Interviewer: The starting design is an 85-residue minibinder against a bacterial nucleotidyltransferase domain-containing protein.

The target sequence is: MPTALEMKPEEWRKFKPGRKVATRAAQSKYLKKRRAKGLELAKKASLLLRQRYGAKRVVLFGSLARTKTFSSWSDIDLAAWGIAPDKFFSAVAAVTGLSPDFRIDLVEPDTCREAMKDSIQKHGIEI

The starting binder is: MSEREYRRFKRELNELIAELAAEDLSDEEYLAEFKARFPDSEVKQYASLATGGSRDYDDPAVQARVLADLRRLVEEYKRARRARQ

Co-folded model of the target and the binder:
Amino acid sequence: MPTALEMKPEEWRKFKPGRKVATRAAQSKYLKKRRAKGLELAKKASLLLRQRYGAKRVVLFGSLARTKTFSSWSDIDLAAWGIAPDKFFSAVAAVTGLSPDFRIDLVEPDTCREAMKDSIQKHGIEI
Amino acid sequence: MSEREYRRFKRELNELIAELAAEDLSDEEYLAEFKARFPDSEVKQYASLATGGSRDYDDPAVQARVLADLRRLVEEYKRARRARQ
């Protein structure tokens, strides 16, 4: 077996089968911790939205609300009612400022498409 | 704008706001970064929102309103960053 120093880049891909087992175990633990961080951040965002931007109701939806679809690339998806239209992008900027680690997608539930409204209704978690 | 396009616009605007917050840019540079980031149709649509209807981004008064909005968004971002300490 050639060493890593003697291998061409394309050959390295063939010599990483054992990493899949270790990577899966480490990935599962990482995703559990990341999901917990995301839930905590979603609650902080909800409080900010209610206290500063007039939100009357906030619902977490999307992959963070559904355990089987969450990945390390998942956004935090929030729907918020009651934010005045002229303050909506300020609210978006503010929740984005809460964390460099997650993208937060803030949605206007009254104007979003029906598929998104359905996801909010069926899988949303009030927070 | 489609829902997919609107979600992308919000994401790109968030990234721009974070970039602008990290630097001390002039008014001209703020407007240049905004115009470089987005296609003309999105620039005009944002201008319409900022002014209550005008899509004439060549009008200096419209540009001033867009600039004021961008700086306000950066300040809201910075305010939230300070609060998470």

How does it sit?

Designer: Mainly on its first and fourth helices. On the first, Glu3, Arg7 and Lys10 pair with the target's Arg113, Asp77 and Asp105. The fourth lies along the target helix running from Phe89 to Gly97. The binder's Tyr6, Phe9, Leu13, Tyr46 and Leu73 gather around that Phe89. All the structures and effects on binding here are computational predictions, not measurements.

Interviewer: The first mutant is Leu73→Met, on the fourth helix. What happens?

Designer: Predicted affinity is much higher, and this becomes the best design so far. Leucine touches the target's Phe89, Ser90 and Ala93, while methionine keeps Phe89 and Ala93. Its flexible, unbranched chain may fit more comfortably, but the contacts alone don't explain the gain.

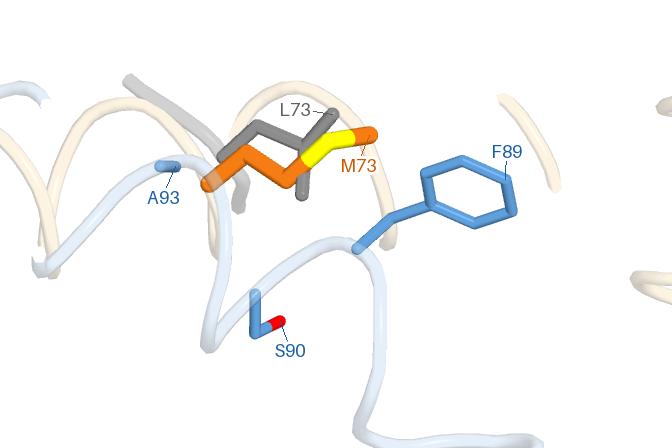
Leu73→Met beside the target's Phe89, Ser90 and Ala93, with the old side chain gray, the new one orange and target residues blue. Throughout, dashed lines are the polar contacts of just the one model drawn; the text counts only contacts that most of the models share.

Interviewer: With Met73 in place, what about Asn14→Leu on the first helix?

Designer: Predicted affinity is far lower. Asparagine hydrogen-bonds to the target's Thr96. Leucine rests against Val92, Ala93 and Thr96 but cannot make that bond, so the extra hydrophobic contact seems a poor exchange for a polar partner. Asn14 stays.

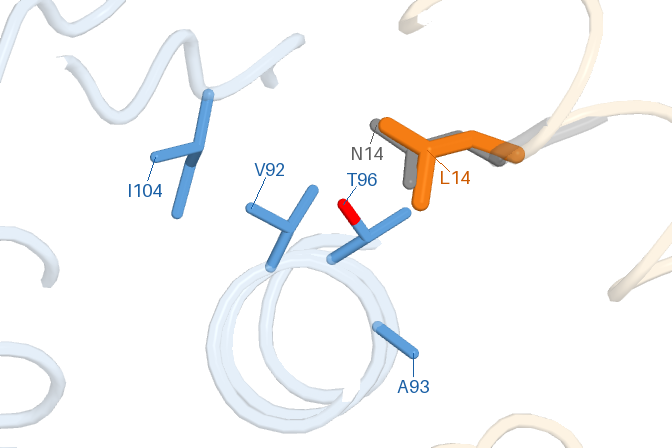
Asn14→Leu with the target's Val92, Ala93, Thr96 and Ile104.

Interviewer: And Arg72→Asn, on the fourth helix?

Designer: Predicted affinity is essentially unchanged. Arginine only grazes the target's Ser90, whereas asparagine hydrogen-bonds to it. An exposed bond may gain little over bonding with water. The mutation is not kept.

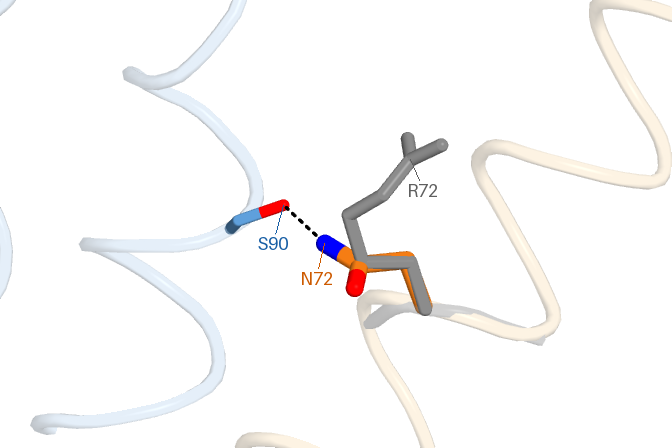
Arg72→Asn next to the target's Ser90.

Interviewer: How does Tyr6→Arg + Met73→His + Tyr77→Phe fare?

Designer: It has much lower predicted affinity and is dropped. No reliable pose emerges, so I can only describe the old contacts. Tyr6 lies against the target's Phe89 and hydrogen-bonds to Glu108, Met73 also touches Phe89, and Tyr77 covers Ala93, Thr96 and Gly97. Disturbing the surroundings of Phe89 could be costly, but this mutant cannot single out a cause.

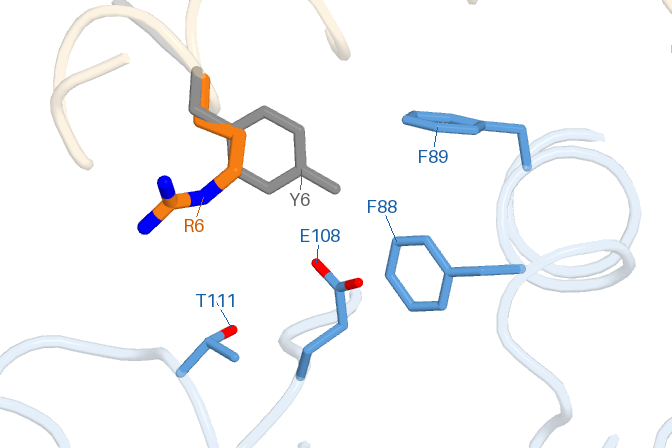
Tyr6→Arg, laid onto the earlier design's pose, with the target's Phe88, Phe89, Glu108 and Thr111.

Interviewer: What about Glu3→Ser + Arg7→Gln + Arg84→Lys?

Designer: Predicted affinity falls sharply, so none is carried forward. Ser3 still hydrogen-bonds to the target's Arg113 but cannot form glutamate's salt bridge. Arg7, only brushing Asp105 in this model, becomes a glutamine against Met116. At the far end of the fourth helix, Lys84 keeps the target's Leu98 but loses Pro100. Lost charge pairing is plausible, though the effects can't be separated.

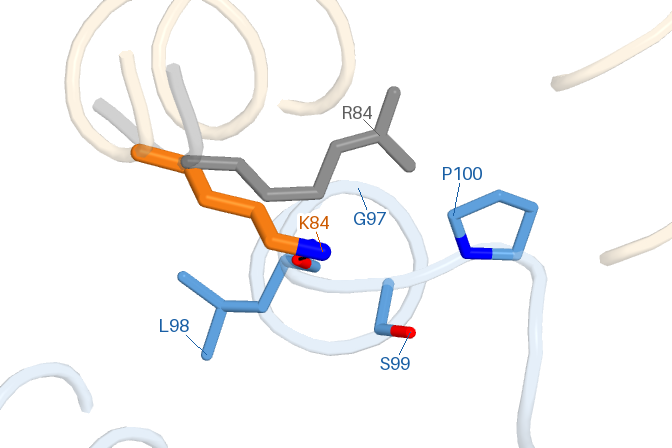
Arg84→Lys near the target's Gly97, Leu98, Ser99 and Pro100.

Interviewer: What comes of Glu15→Asp + Asp69→Gln + Tyr77→Phe?

Designer: Predicted affinity is higher, making this the best design so far. On the first helix, Glu15 hardly reaches the target's Arg103, but the shorter Asp15 forms a salt bridge with it. On the fourth, Asp69 has no stable contact, while Gln69 skims Asp86, Phe89 and Ser90, and removes a negative charge near that aspartate. Phe77 covers the same residues as tyrosine. Better charge matching may be the reason, but the credit belongs to the set.

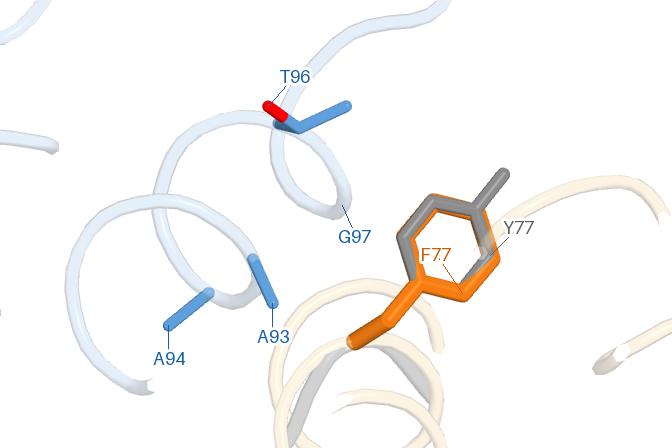
Tyr77→Phe over the target's Ala93, Ala94, Thr96 and Gly97.

Interviewer: Carrying those three forward, what does Glu76→Leu do?

Designer: It gives far lower predicted affinity. From the fourth helix, glutamate forms a salt bridge with the target's Arg52 and a hydrogen bond with Tyr53. Leucine gives up both and settles against Ser90 and Ala94. That suggests this edge of the site needs a polar, probably acidic, partner. Glu76 stays.

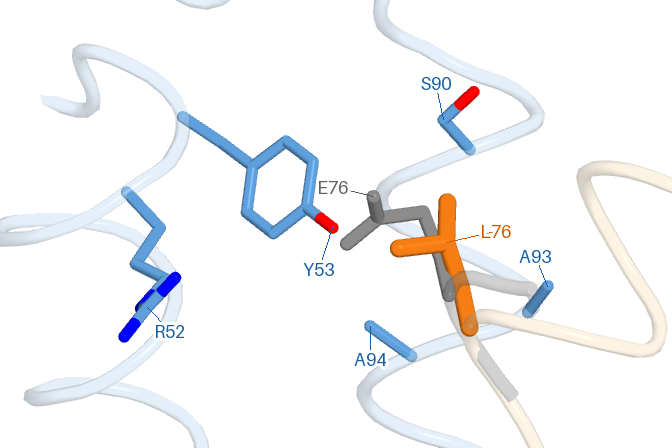
Glu76→Leu among the target's Arg52, Tyr53, Ser90, Ala93 and Ala94.

Interviewer: And Arg81→Lys, further along that helix?

Designer: There is no real change in predicted affinity. Both side chains are positive and make only glancing contact with the target's Gly97, so little seems to depend on the choice. Arginine remains.

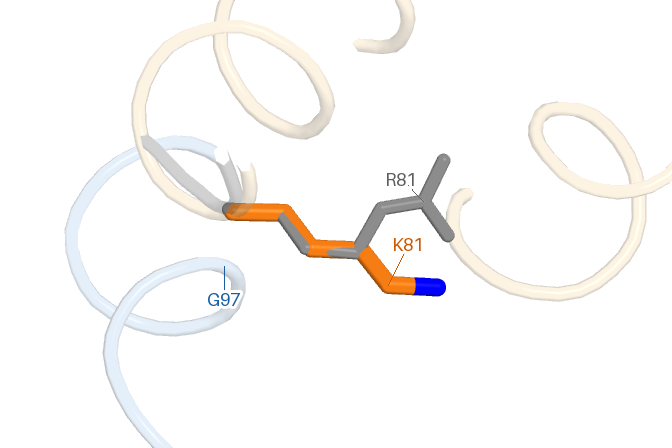
Arg81→Lys beside the target's Gly97.

Interviewer: Back on the first helix, how about Glu3→Phe + Arg7→His + Lys10→Arg?

Designer: Predicted affinity is much lower, and the mutant is set aside. Phe3 lies against the target's Thr111 and Arg113 but loses the hydrogen bond to Arg113's backbone. Arg7, here bridging to Asp75, Asp77 and Asp105, becomes a histidine touching Val107 and Met116. Arg10 keeps lysine's bond to the Leu106 backbone and touches Phe89, but loses the Asp105 salt bridge. Together they leave the target's acidic patch without these partners, a likely cause.

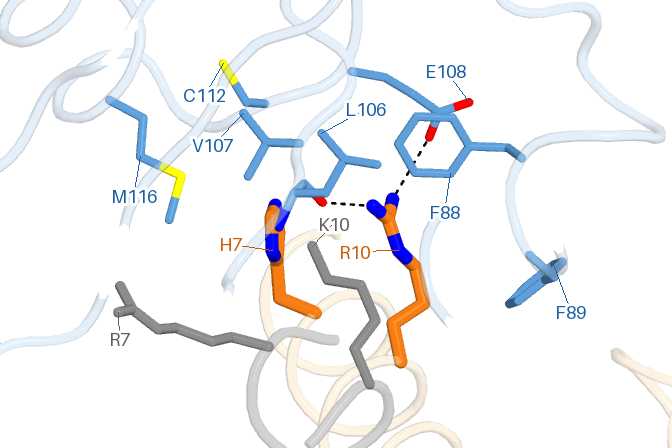
Lys10→Arg and Arg7→His with the target's Phe88, Phe89, Leu106, Val107, Glu108, Cys112 and Met116.

Interviewer: What happens with Glu3→Ile + Tyr6→Leu + Glu76→Gln?

Designer: Again predicted affinity is far lower, and the mutant is discarded. Its placement is too uncertain to read new contacts from. The original residues bond to the target's Arg113, Glu108, and Arg52 with Tyr53, respectively. Isoleucine and leucine have no side-chain hydrogen bonding, and glutamine has no charge, so several anchors may weaken at once.

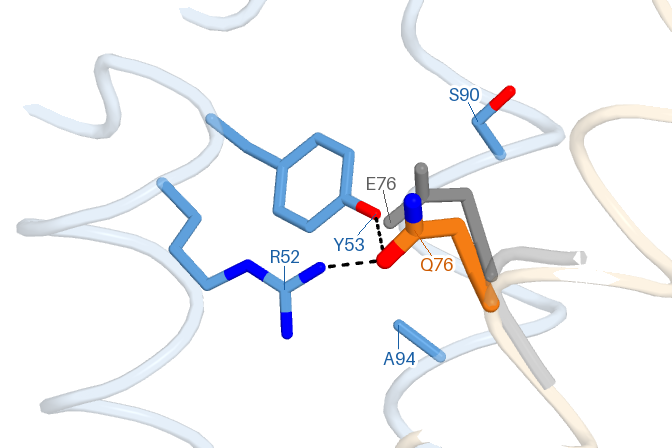
Glu76→Gln with the target's Arg52, Tyr53, Ser90 and Ala94.

Interviewer: What about Met73→Ile?

Designer: Predicted affinity drops a long way, so methionine stays. Isoleucine still touches the target's Phe89, but meets Ser90 in place of Ala93. Branching next to the backbone may make it awkward in this helix. Leucine reached Ala93 and also fell well short of methionine, so shape seems to matter beyond any one contact.

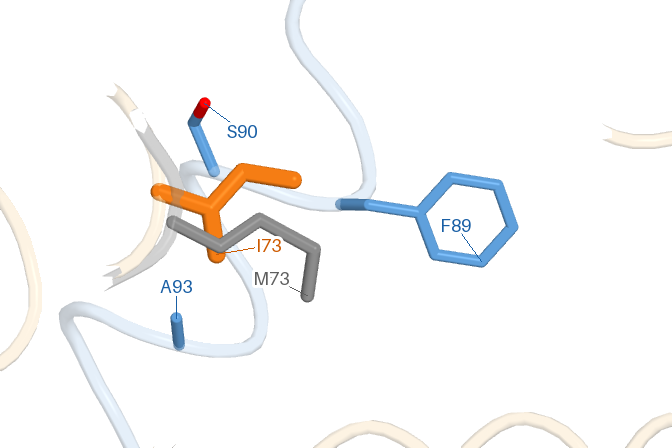
Met73→Ile against the target's Phe89, Ser90 and Ala93.

Interviewer: And Phe77→Tyr, restoring the starting residue?

Designer: Predicted affinity is about the same, and Phe77 is retained. Either ring lies over the target's Ala93, Thr96 and Gly97, where small side chains leave room for a flat group. This suggests the earlier combined gain came from Asp15, Gln69 or both.

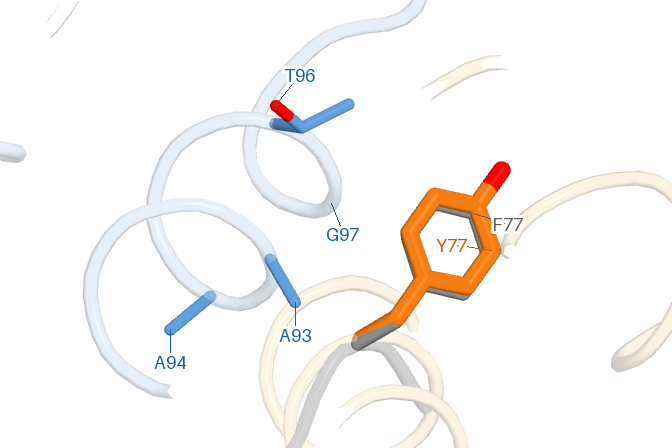
Phe77→Tyr above the target's Ala93, Ala94, Thr96 and Gly97.

Interviewer: What does Asn14→Gln do?

Designer: Predicted affinity is higher, and this is now the best design so far. Glutamine keeps the hydrogen bond to the target's Thr96, adds bonds to Arg103 and the Ile104 backbone, and touches Val92. The binder's Arg11 also gains a backbone hydrogen bond with Arg103. The extra methylene seems to carry the amide to partners that asparagine misses and leucine cannot bond with.

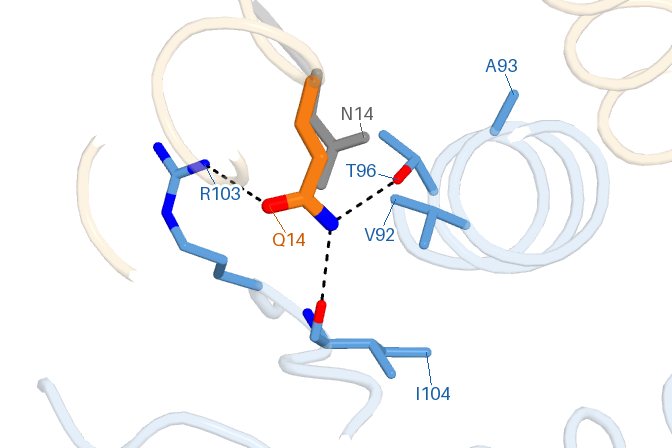
Asn14→Gln with the target's Val92, Ala93, Thr96, Arg103 and Ile104.

Interviewer: With Gln14 present, how does Phe77→Tyr fare?

Designer: Predicted affinity again holds steady. The ring covers the same target residues, and the hydroxyl appears to add nothing. Phenylalanine stays.

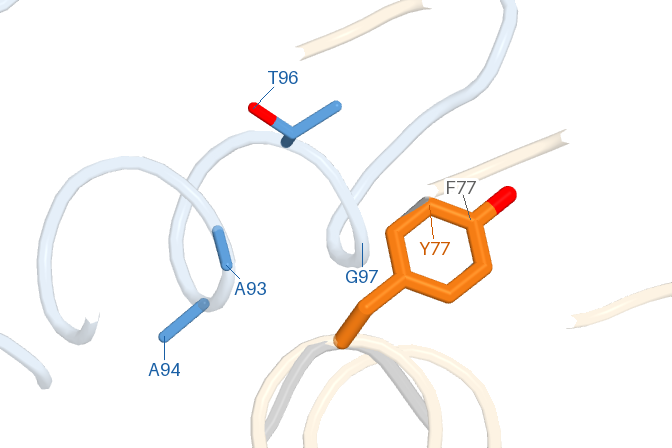
Phe77→Tyr in the Gln14 design, with the target's Ala93, Ala94, Thr96 and Gly97.

Interviewer: And Arg84→Tyr?

Designer: It leaves predicted affinity about where it was, and isn't adopted. Arginine hydrogen-bonds to the target's Gly97 backbone and touches Leu98 and Pro100. Tyrosine keeps only Leu98, but the binder's Arg81 takes over the Gly97 bond and the Pro100 contact, which may compensate.

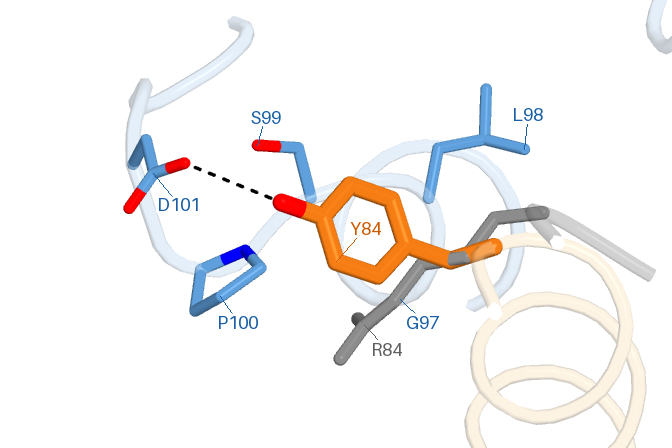
Arg84→Tyr near the target's Gly97, Leu98, Ser99, Pro100 and Asp101.

Interviewer: What about Met73→His on its own?

Designer: Predicted affinity is roughly unchanged, so Met73 stays. Histidine keeps the target's Phe89 and Ala93 and adds a hydrogen bond to Ser90, so the position tolerates a polar ring. With Phe77 also tolerated, suspicion for the earlier Tyr6→Arg + Met73→His + Tyr77→Phe result shifts toward Arg6, though the background differs and it was never tried alone.

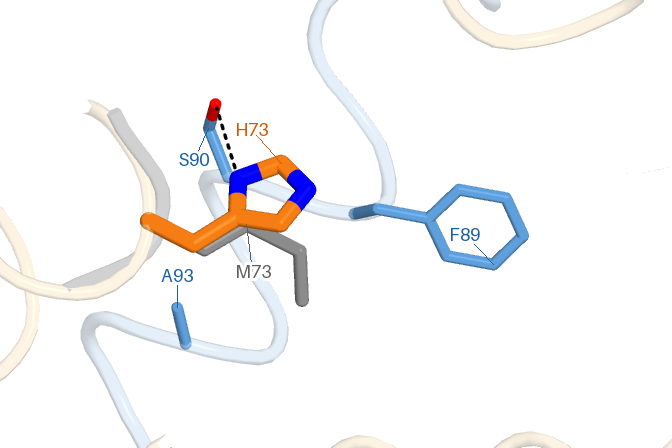
Met73→His beside the target's Phe89, Ser90 and Ala93.

Interviewer: Which design comes out best overall?

Designer: The one carrying Asn14→Gln + Glu15→Asp + Asp69→Gln + Leu73→Met + Tyr77→Phe. Its predicted affinity is much higher than the starting design's, and its interface is modelled with confidence.

Its sequence is: MSEREYRRFKRELQDLIAELAAEDLSDEEYLAEFKARFPDSEVKQYASLATGGSRDYDDPAVQARVLAQLRRMVEEFKRARRARQ

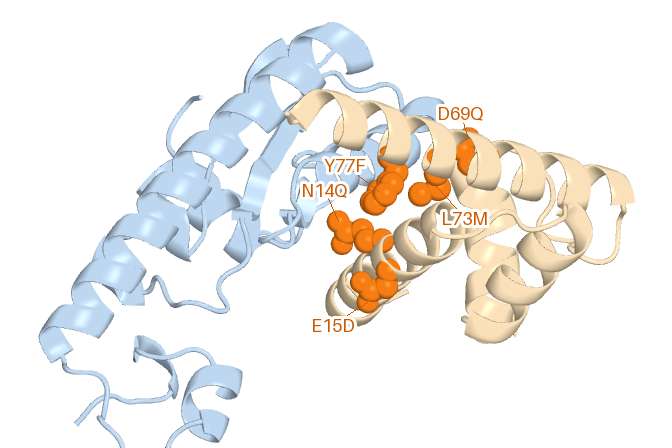
The final complex, with the target pale blue, the binder pale orange and side chains that differ from the start as orange spheres.

Interviewer: So what does this target want from a binder?

Designer: The predictions favor a closely fitted, largely hydrophobic core around the target's Phe89 and Ala93, built from the binder's Tyr6, Phe9, Leu13, Tyr46 and position 73. There, methionine or histidine does well, while leucine and isoleucine fall short. Either phenylalanine or tyrosine at 77 covers the flat stretch toward the target's Gly97.

Around that core, they favor matched polar groups. Gln14 reaches the target's Thr96, Arg103 and Ile104 backbone, and Glu76 meets Arg52 and Tyr53. The binder's Arg7 and Lys10 face the acidic patch at Asp105, while Glu3 and Asp15 pair with the target's Arg113 and Arg103, although evidence for those four comes only from combined mutations. Binder positions 72, 81 and 84 tolerate the single swaps tried.

The predictions argue against trading hydrogen bonds or salt bridges for hydrophobic contact, most clearly at 14 and 76. Replacing Tyr6 also looks risky, since both mutants that do so, alongside other changes, lose a dependable pose.